Client: The target is the ascorbate-specific PTS system EIIA component from Lactobacillaceae: MSDTLEITPQEIQLNATASNWEDAIKVASKPLVDSNRITDAYVNNMIESVKKLGPYIVIAPGLALGHARPSEAVKETSFAITTFQNGIKFGNKDNDPVDLVVILASTSDTAHLSLLQKIVTFLNDSKNLDTLRGATTHADAVLIANKINGGNQHESS

The starting nanobody, numbered sequentially along its chain, is: EVQLVESGGGLVQPGGSLRLSCAASGYFFSLQPMGWYRQAPGKGREFVAAIYGPSITKYADSVKGRFTISRDNSKNTVYLQMNSLRAEDTAVYYCAATLYLDDRFDYWGQGTQVTVSS

The two are predicted to dock like this:
Amino acid sequence: MSDTLEITPQEIQLNATASNWEDAIKVASKPLVDSNRITDAYVNNMIESVKKLGPYIVIAPGLALGHARPSEAVKETSFAITTFQNGIKFGNKDNDPVDLVVILASTSDTAHLSLLQKIVTFLNDSKNLDTLRGATTHADAVLIANKINGGNQHESS
Amino acid sequence: EVQLVESGGGLVQPGGSLRLSCAASGYFFSLQPMGWYRQAPGKGREFVAAIYGPSITKYADSVKGRFTISRDNSKNTVYLQMNSLRAEDTAVYYCAATLYLDDRFDYWGQGTQVTVSS
Repeated sequence: MSDTLEITPQEIQLNATASNWEDAIKVASKPLVDSNRITDAYVNNMIESVKKLGPYIVIAPGLALGHARPSEAVKETSFAITTFQNGIKFGNKDNDPVDLVVILASTSDTAHLSLLQKIVTFLNDSKNLDTLRGATTHADAVLIANKINGGNQHESS
Repeated sequence: EVQLVESGGGLVQPGGSLRLSCAASGYFFSLQPMGWYRQAPGKGREFVAAIYGPSITKYADSVKGRFTISRDNSKNTVYLQMNSLRAEDTAVYYCAATLYLDDRFDYWGQGTQVTVSS
């Protein structure tokens, strides 16, 4: 069975809350933990890497890409998207506060690169960012999932 | 796939300077931890410097204050500015990269020779 780099509304959380950056990573990971695509060990790996190396996962204003190395703690290549009601300080002077956390989990380097490319392409479009940050309903999550799975192609005029 | 190409090595006198470059290809260069290692003849690879994200840097004690690692994301390039060079800095210098949030470097360049000799 080939890996599918698709997302469903169940992996999209809108207007979540978190008490700090560690909690934000835990909250953002919950859809993948609950569906047994990753374990709590993967969540801890991400947190420990940020503690050791600093908050370089905050790659753009308000955006963090949480990830760690493939291991037995990743059962299936997957990703989750979470928006937060308020900004969360990760300690990144240039890009804090964070209101959007994407969790990436990969079973291989090839899958990781493919997943990164898909997410970066989607998020590099400011219309997609605005849609995510303004989204509040399950119907919004369905539309976002469809857009990610279909890429950024527009209908021909 | 990640590919790393070093340049800028050469022969230099003690006290001199060299600037090494490492051109990388791949996505998320600005996230990608990158570093420099060196290997003198008959010795193991030794950590020199690393950069994590845009500005978090680490250095081996033997090079602190003399070497500076930096990156230019617009050129997908990491630099090692080496000042006050000493004979003990003579080595093949390797650029290294990883795709993840850790300090295990899995991707390596071919290396560039630095020779410090009077």

Consultant: All structures here are modeled, so every binding effect is a prediction rather than a measurement.

Client: What do L31K and D102R together do to the interaction?

Consultant: They are predicted to loosen it. In the parent, the best design so far, CDR1 Leu31 rests against target Ile59 and CDR3 Asp102 forms a salt bridge with target Arg69. The variant cannot be placed reliably. Charge repulsion from Arg69 is plausible, but neither edit is isolated.

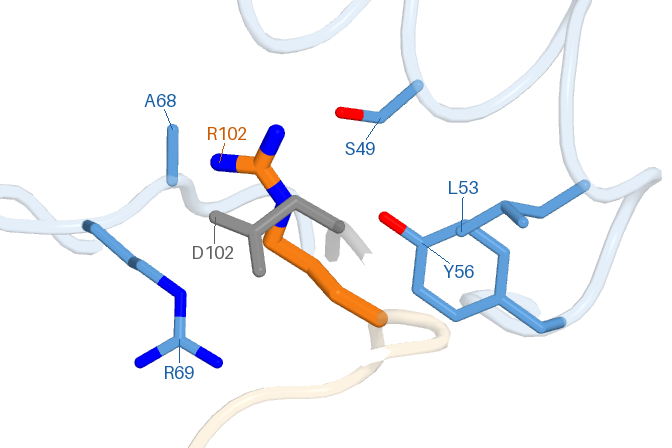
D102R near target Tyr56 and Arg69, with the old side chain gray, the new one orange and target residues blue. Only one of the repeated predictions is pictured each time, with dashes for its possible hydrogen bonds; the text follows the consensus of the predictions, so the two can differ.

Client: What happens to affinity with Y52P?

Consultant: Predicted affinity holds steady, so the parent stays. Proline at this CDR2 position meets target Tyr56 as tyrosine does, which may explain the tolerance.

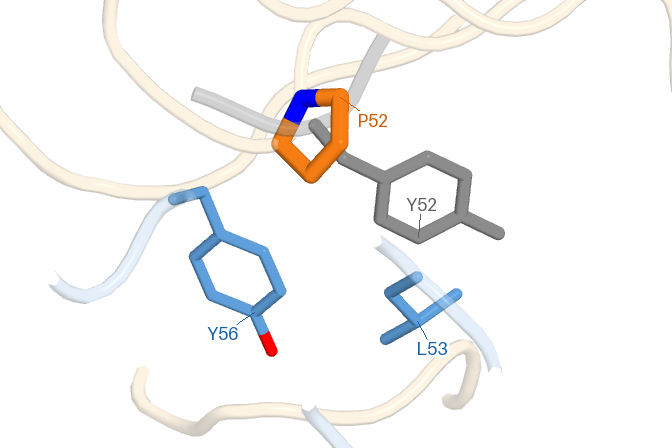
Y52P beside target Leu53 and Tyr56.

Client: Does F28G weaken or strengthen the association?

Consultant: Neither, in the model, and it is not kept. CDR1 Phe28 covers target Leu116 and Val120, whereas glycine only grazes Leu113. The contacts don't explain why losing that hydrophobic packing costs so little.

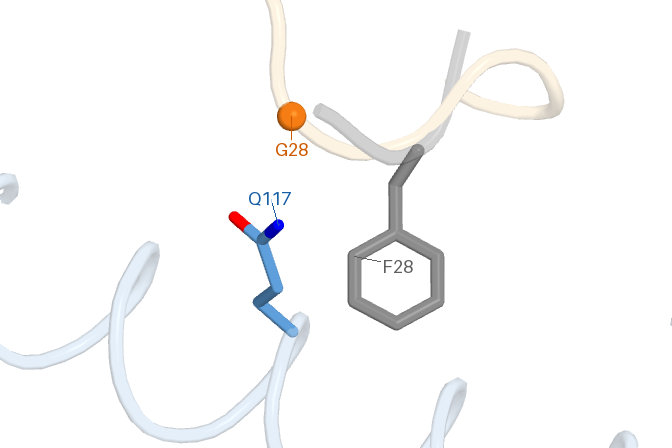
F28G near target Gln117, with the old binder laid onto the new pose.

Client: Does K58R make the association less stable?

Consultant: No, predicted stability is about the same, so Lys58 stays. This CDR2 lysine brushes target Lys52 and Leu53, while arginine hydrogen-bonds to the Leu53 backbone. Binder Leu31 also reaches target Leu116, without evident benefit.

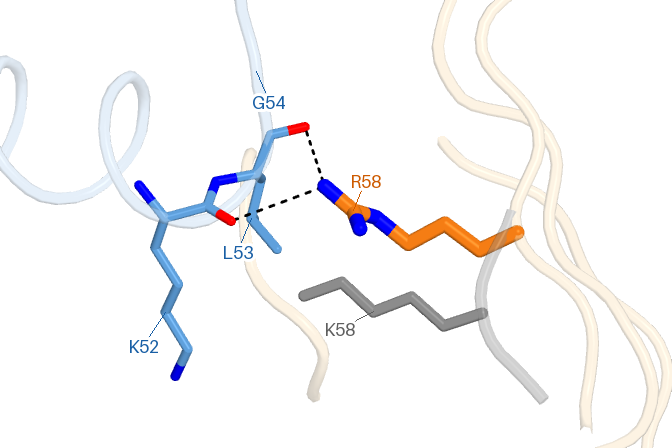
K58R beside target Lys52, Leu53 and Gly54.

Client: Does Y27P improve or worsen binding?

Consultant: It improves predicted binding and joins the parent. CDR1 Tyr27 lies against target Gln117, while proline makes no lasting contact. However, binder Phe28 gains target Leu113, and binder Leu31 gains target Leu116. Proline restricts the backbone, so it may shape the loop to present these hydrophobic neighbors to the target helix.

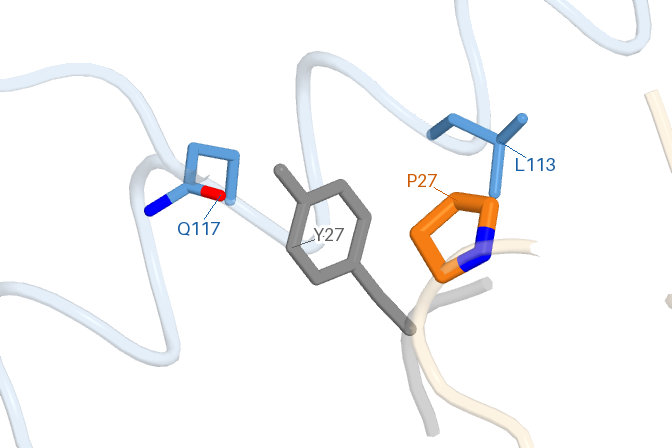
Y27P near target Leu113 and Gln117.

Client: What does P33M do to the interaction?

Consultant: It loosens the modeled interaction. Either residue at this CDR1 position touches target Tyr56, but CDR3 shifts. Binder Leu99 and Tyr107 lose contacts with target Asp109, and binder Leu101 loses packing against target Ser49, although binder Asp102 gains some against target Arg69. The longer, flexible methionine may unsettle the neighboring loop.

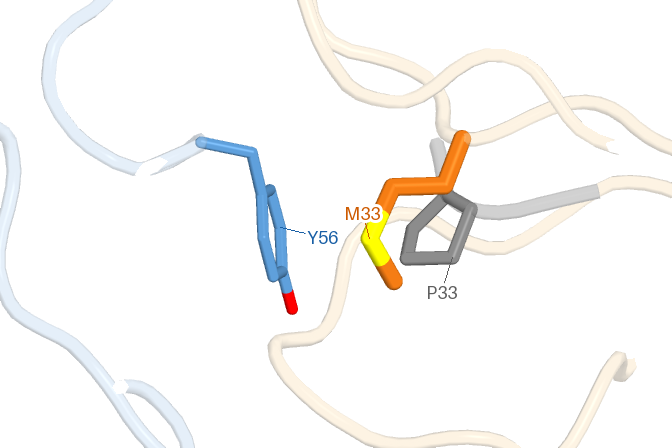
P33M beside target Tyr56.

Client: What happens to affinity when L101G is introduced?

Consultant: Predicted affinity rises, and the edit is carried forward with Y27P. CDR3 Leu101 nestles against target Ser49, Tyr56, Ile57 and His67, with backbone hydrogen bonds to Ser49 and Tyr56. Glycine keeps only the Ser49 bond, and binder Pro33 and Tyr100 also lose contacts with target Tyr56. These losses don't explain the gain; perhaps glycine relieves crowding or backbone strain.

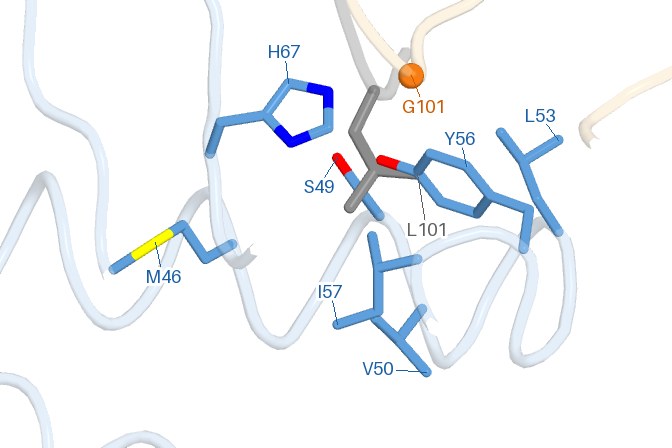
L101G among target Ser49, Tyr56, Ile57 and His67.

Client: Does Y100T weaken or strengthen the association?

Consultant: It is predicted to weaken it. CDR3 Tyr100 spans target Ala68, Arg69, Pro70, Asp109 and His112, and hydrogen-bonds to Asp109. Threonine reaches only Ala68 and Arg69, and binder Tyr107 also loses its bond to target Asp109. Threonine seems too short to bridge the target's loop and helix.

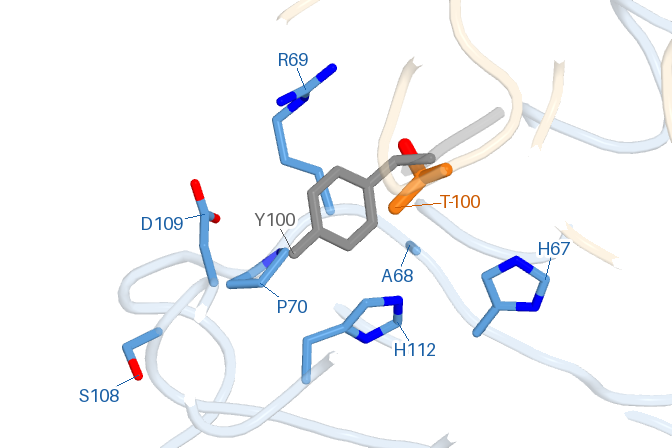
Y100T among target Ala68, Arg69, Pro70, Asp109 and His112.

Client: Does pairing F28V with Y100T make the association less stable?

Consultant: Yes, computed stability falls. Binder Phe28 now lies along target Leu113, Leu116, Gln117 and Val120, and the smaller valine retains only Gln117. Binder Thr100 again reaches just target Ala68 and Arg69. Since Y100T is unfavorable alone, valine's share is unclear.

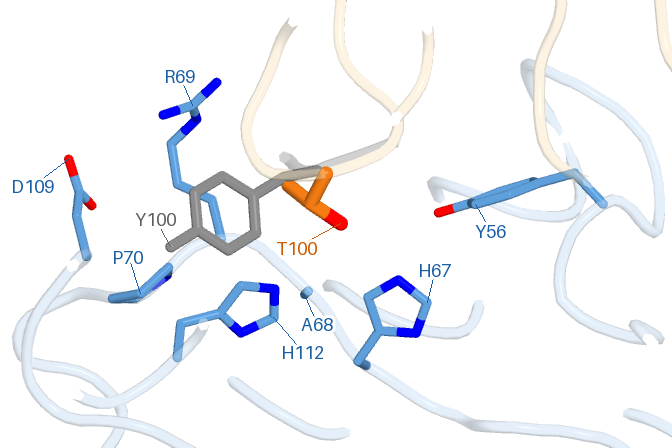
Y100T near target Tyr56, Ala68, Arg69 and Asp109.

Client: Can you tell me whether Y52D improves or worsens binding?

Consultant: It greatly worsens predicted binding. Binder Tyr52 sits against target Leu53 and Tyr56, while aspartate finds no stable partner. Binder Phe28 and Leu31 also leave target Leu116, though CDR3 gains contacts with target Leu53 and His67. Since proline is tolerated in an earlier parent, the likely problem is charge beside a hydrophobic patch, more than loss of the aromatic ring.

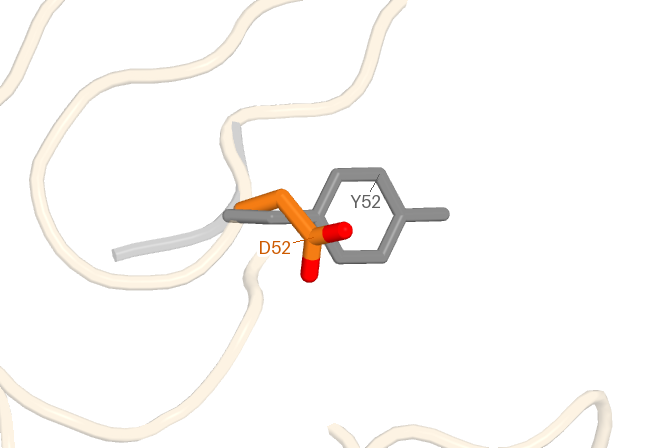
Y52D, with the old binder laid onto the new pose and no target residue close enough to draw.

Client: What do Y52W and I56M do to the interaction?

Consultant: Together they are expected to loosen it. In CDR2, Trp52 keeps target Leu53 but loses target Tyr56. Binder Ile56 fits against target Gly54, Pro55 and Tyr56, and methionine misses Pro55. Both replacements are hydrophobic, so shape may matter here, though neither can be blamed alone.

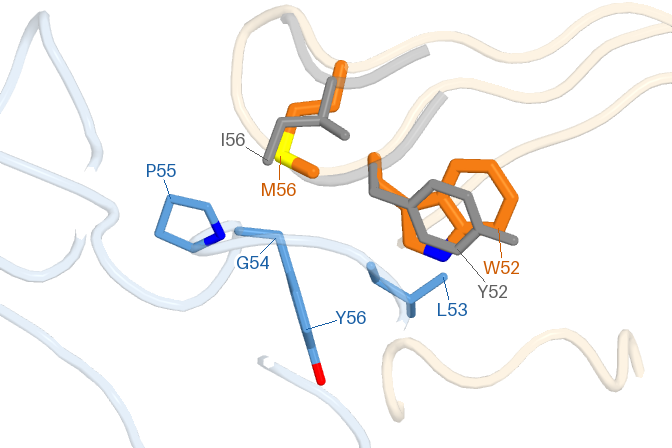
I56M and Y52W beside target Leu53, Gly54, Pro55 and Tyr56.

Client: What happens to affinity with F28S and Y100M?

Consultant: Predicted affinity falls sharply. The binder's small, polar Ser28 retains only Leu116 on the target helix. Binder Met100 keeps much of the tyrosine's packing but loses target Asp109, hydrogen bond included, and binder Tyr107 loses its bond there too. Disturbing both sites may explain the size of the drop.

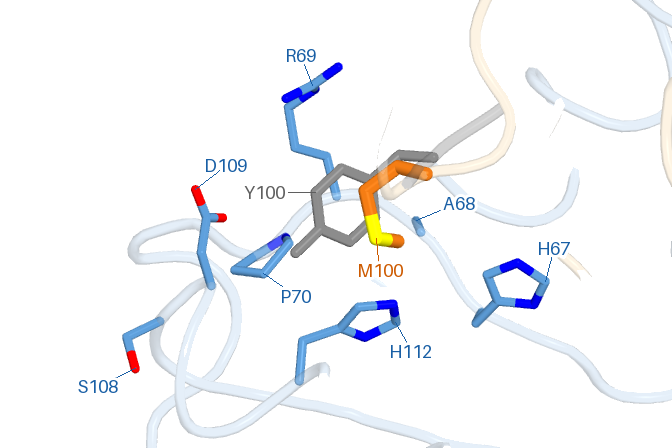
Y100M among target Arg69, Pro70, Asp109 and His112.

Client: Do I56P and D102L weaken or strengthen the association?

Consultant: They weaken it greatly in the prediction, which yields no trustworthy arrangement of the complex. Leucine cannot replace binder Asp102's salt bridge to target Arg69, and proline may distort CDR2 where Ile56 meets target Gly54 through Tyr56. Their effects cannot be separated.

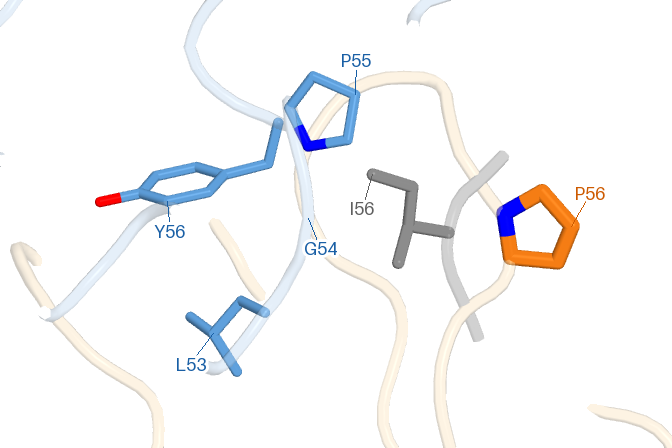
I56P near target Gly54, Pro55 and Tyr56, with the variant laid onto the earlier design's pose.

Client: Do I56H and Y100F make the association less stable?

Consultant: Yes, the modeled association becomes less stable. The binder's more polar His56 keeps only target Pro55. Binder Phe100 preserves the ring's packing and adds a backbone bond to target Tyr56, but lacks the hydroxyl that bonds to target Asp109. Either loss could matter.

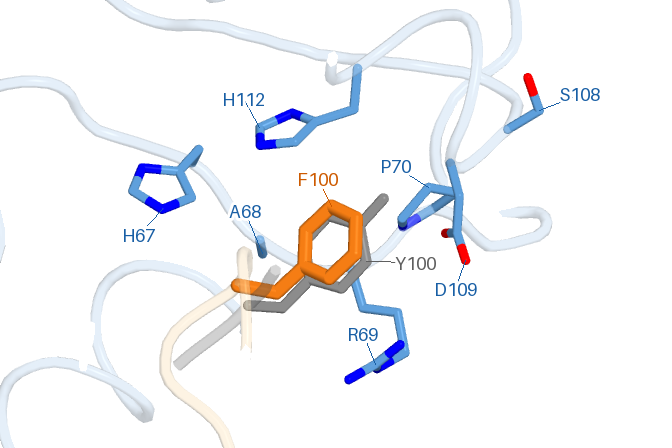
Y100F among target Arg69, Pro70, Asp109 and His112.

Client: Does Y100F with D106R improve or worsen binding?

Consultant: The pair worsens predicted binding. Binder Phe100 loses both packing and hydrogen bonding with target Asp109. In CDR3, Asp106's salt bridge to target Arg69 gives way to a positive charge near that arginine. Repulsion probably contributes, but neither edit appears alone.

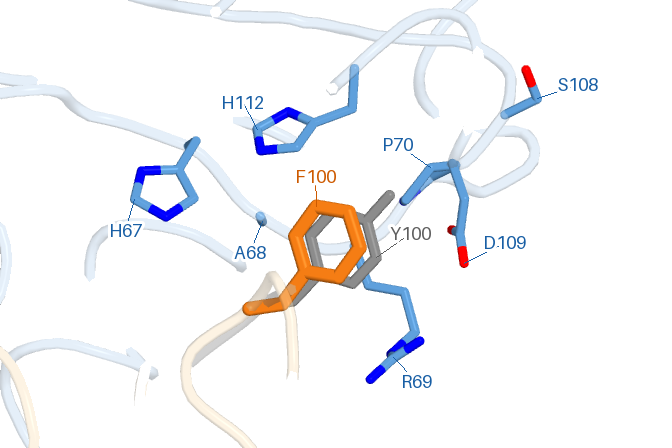
Y100F near target Ala68, Arg69, Asp109 and His112.

Client: What does Y100L do to the interaction?

Consultant: It is predicted to loosen it greatly. Leucine still touches target Arg69, Pro70, Asp109 and His112, but misses Ala68, and the hydrogen bonds from binder Tyr100 and Tyr107 to target Asp109 vanish. Hydrophobic bulk alone seems insufficient, though the contacts don't explain why the penalty exceeds threonine's.

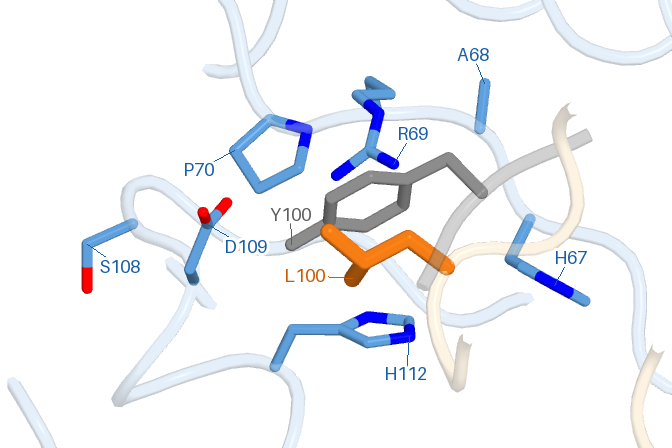
Y100L among target Arg69, Pro70, Asp109 and His112.

Client: What happens to affinity when P54S and L99Y are introduced?

Consultant: Predicted affinity rises, and both are kept. CDR2 Pro54 has no consistent partner, and serine only skims target Asp94. CDR3 Leu99 contacts target Asp109, His112 and Leu113; tyrosine keeps Leu113 and makes a backbone hydrogen bond to target His67, while binder Tyr107 loses its bond to target Asp109. The loops may settle more favorably, but neither edit can take sole credit.

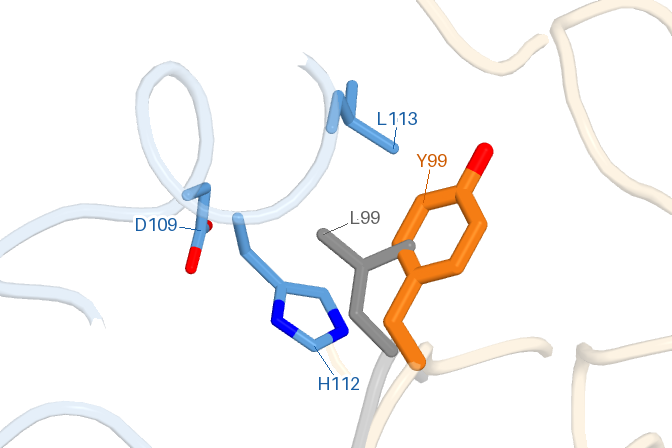
L99Y beside target Asp109, His112 and Leu113.

Client: Which design is best overall?

Consultant: The one carrying Y27P, P54S, L99Y and L101G. Its interface is modeled with confidence, and it is predicted to bind far better than the start: EVQLVESGGGLVQPGGSLRLSCAASGPFFSLQPMGWYRQAPGKGREFVAAIYGSSITKYADSVKGRFTISRDNSKNTVYLQMNSLRAEDTAVYYCAATYYGDDRFDYWGQGTQVTVSS

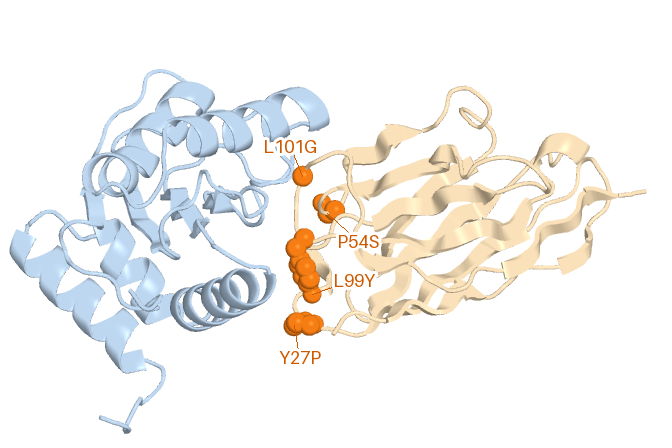
The final complex, with the target pale blue, the binder pale orange and side chains that differ from the start as orange spheres.

Client: What does this target want from a binder?

Consultant: The predictions favor tyrosine at binder position 100, with its ring between the target's Ala68–Pro70 loop and His112 and its hydroxyl reaching Asp109. They also favor keeping binder Asp102 and Asp106 around target Arg69, although that evidence comes from paired edits. Binder Thr98 bonds to the same arginine and binder Asp103 pairs with target Lys52, but neither is varied.

In CDR2, uncharged side chains such as Tyr52 and Ile56 suit the target's Leu53–Tyr56 stretch. In CDR1, Pro27 appears to help Phe28 and Leu31 meet the target helix around Leu116, though Phe28 is dispensable in the starting design. Glycine is favored at binder position 101, as is Tyr99 together with Ser54.

The predictions argue against replacing binder Tyr100, or using aspartate at 52, methionine at 33 or, less certainly, positive charges at 102 and 106. They also caution against chasing contacts, since a side chain that touches less can give better predicted binding.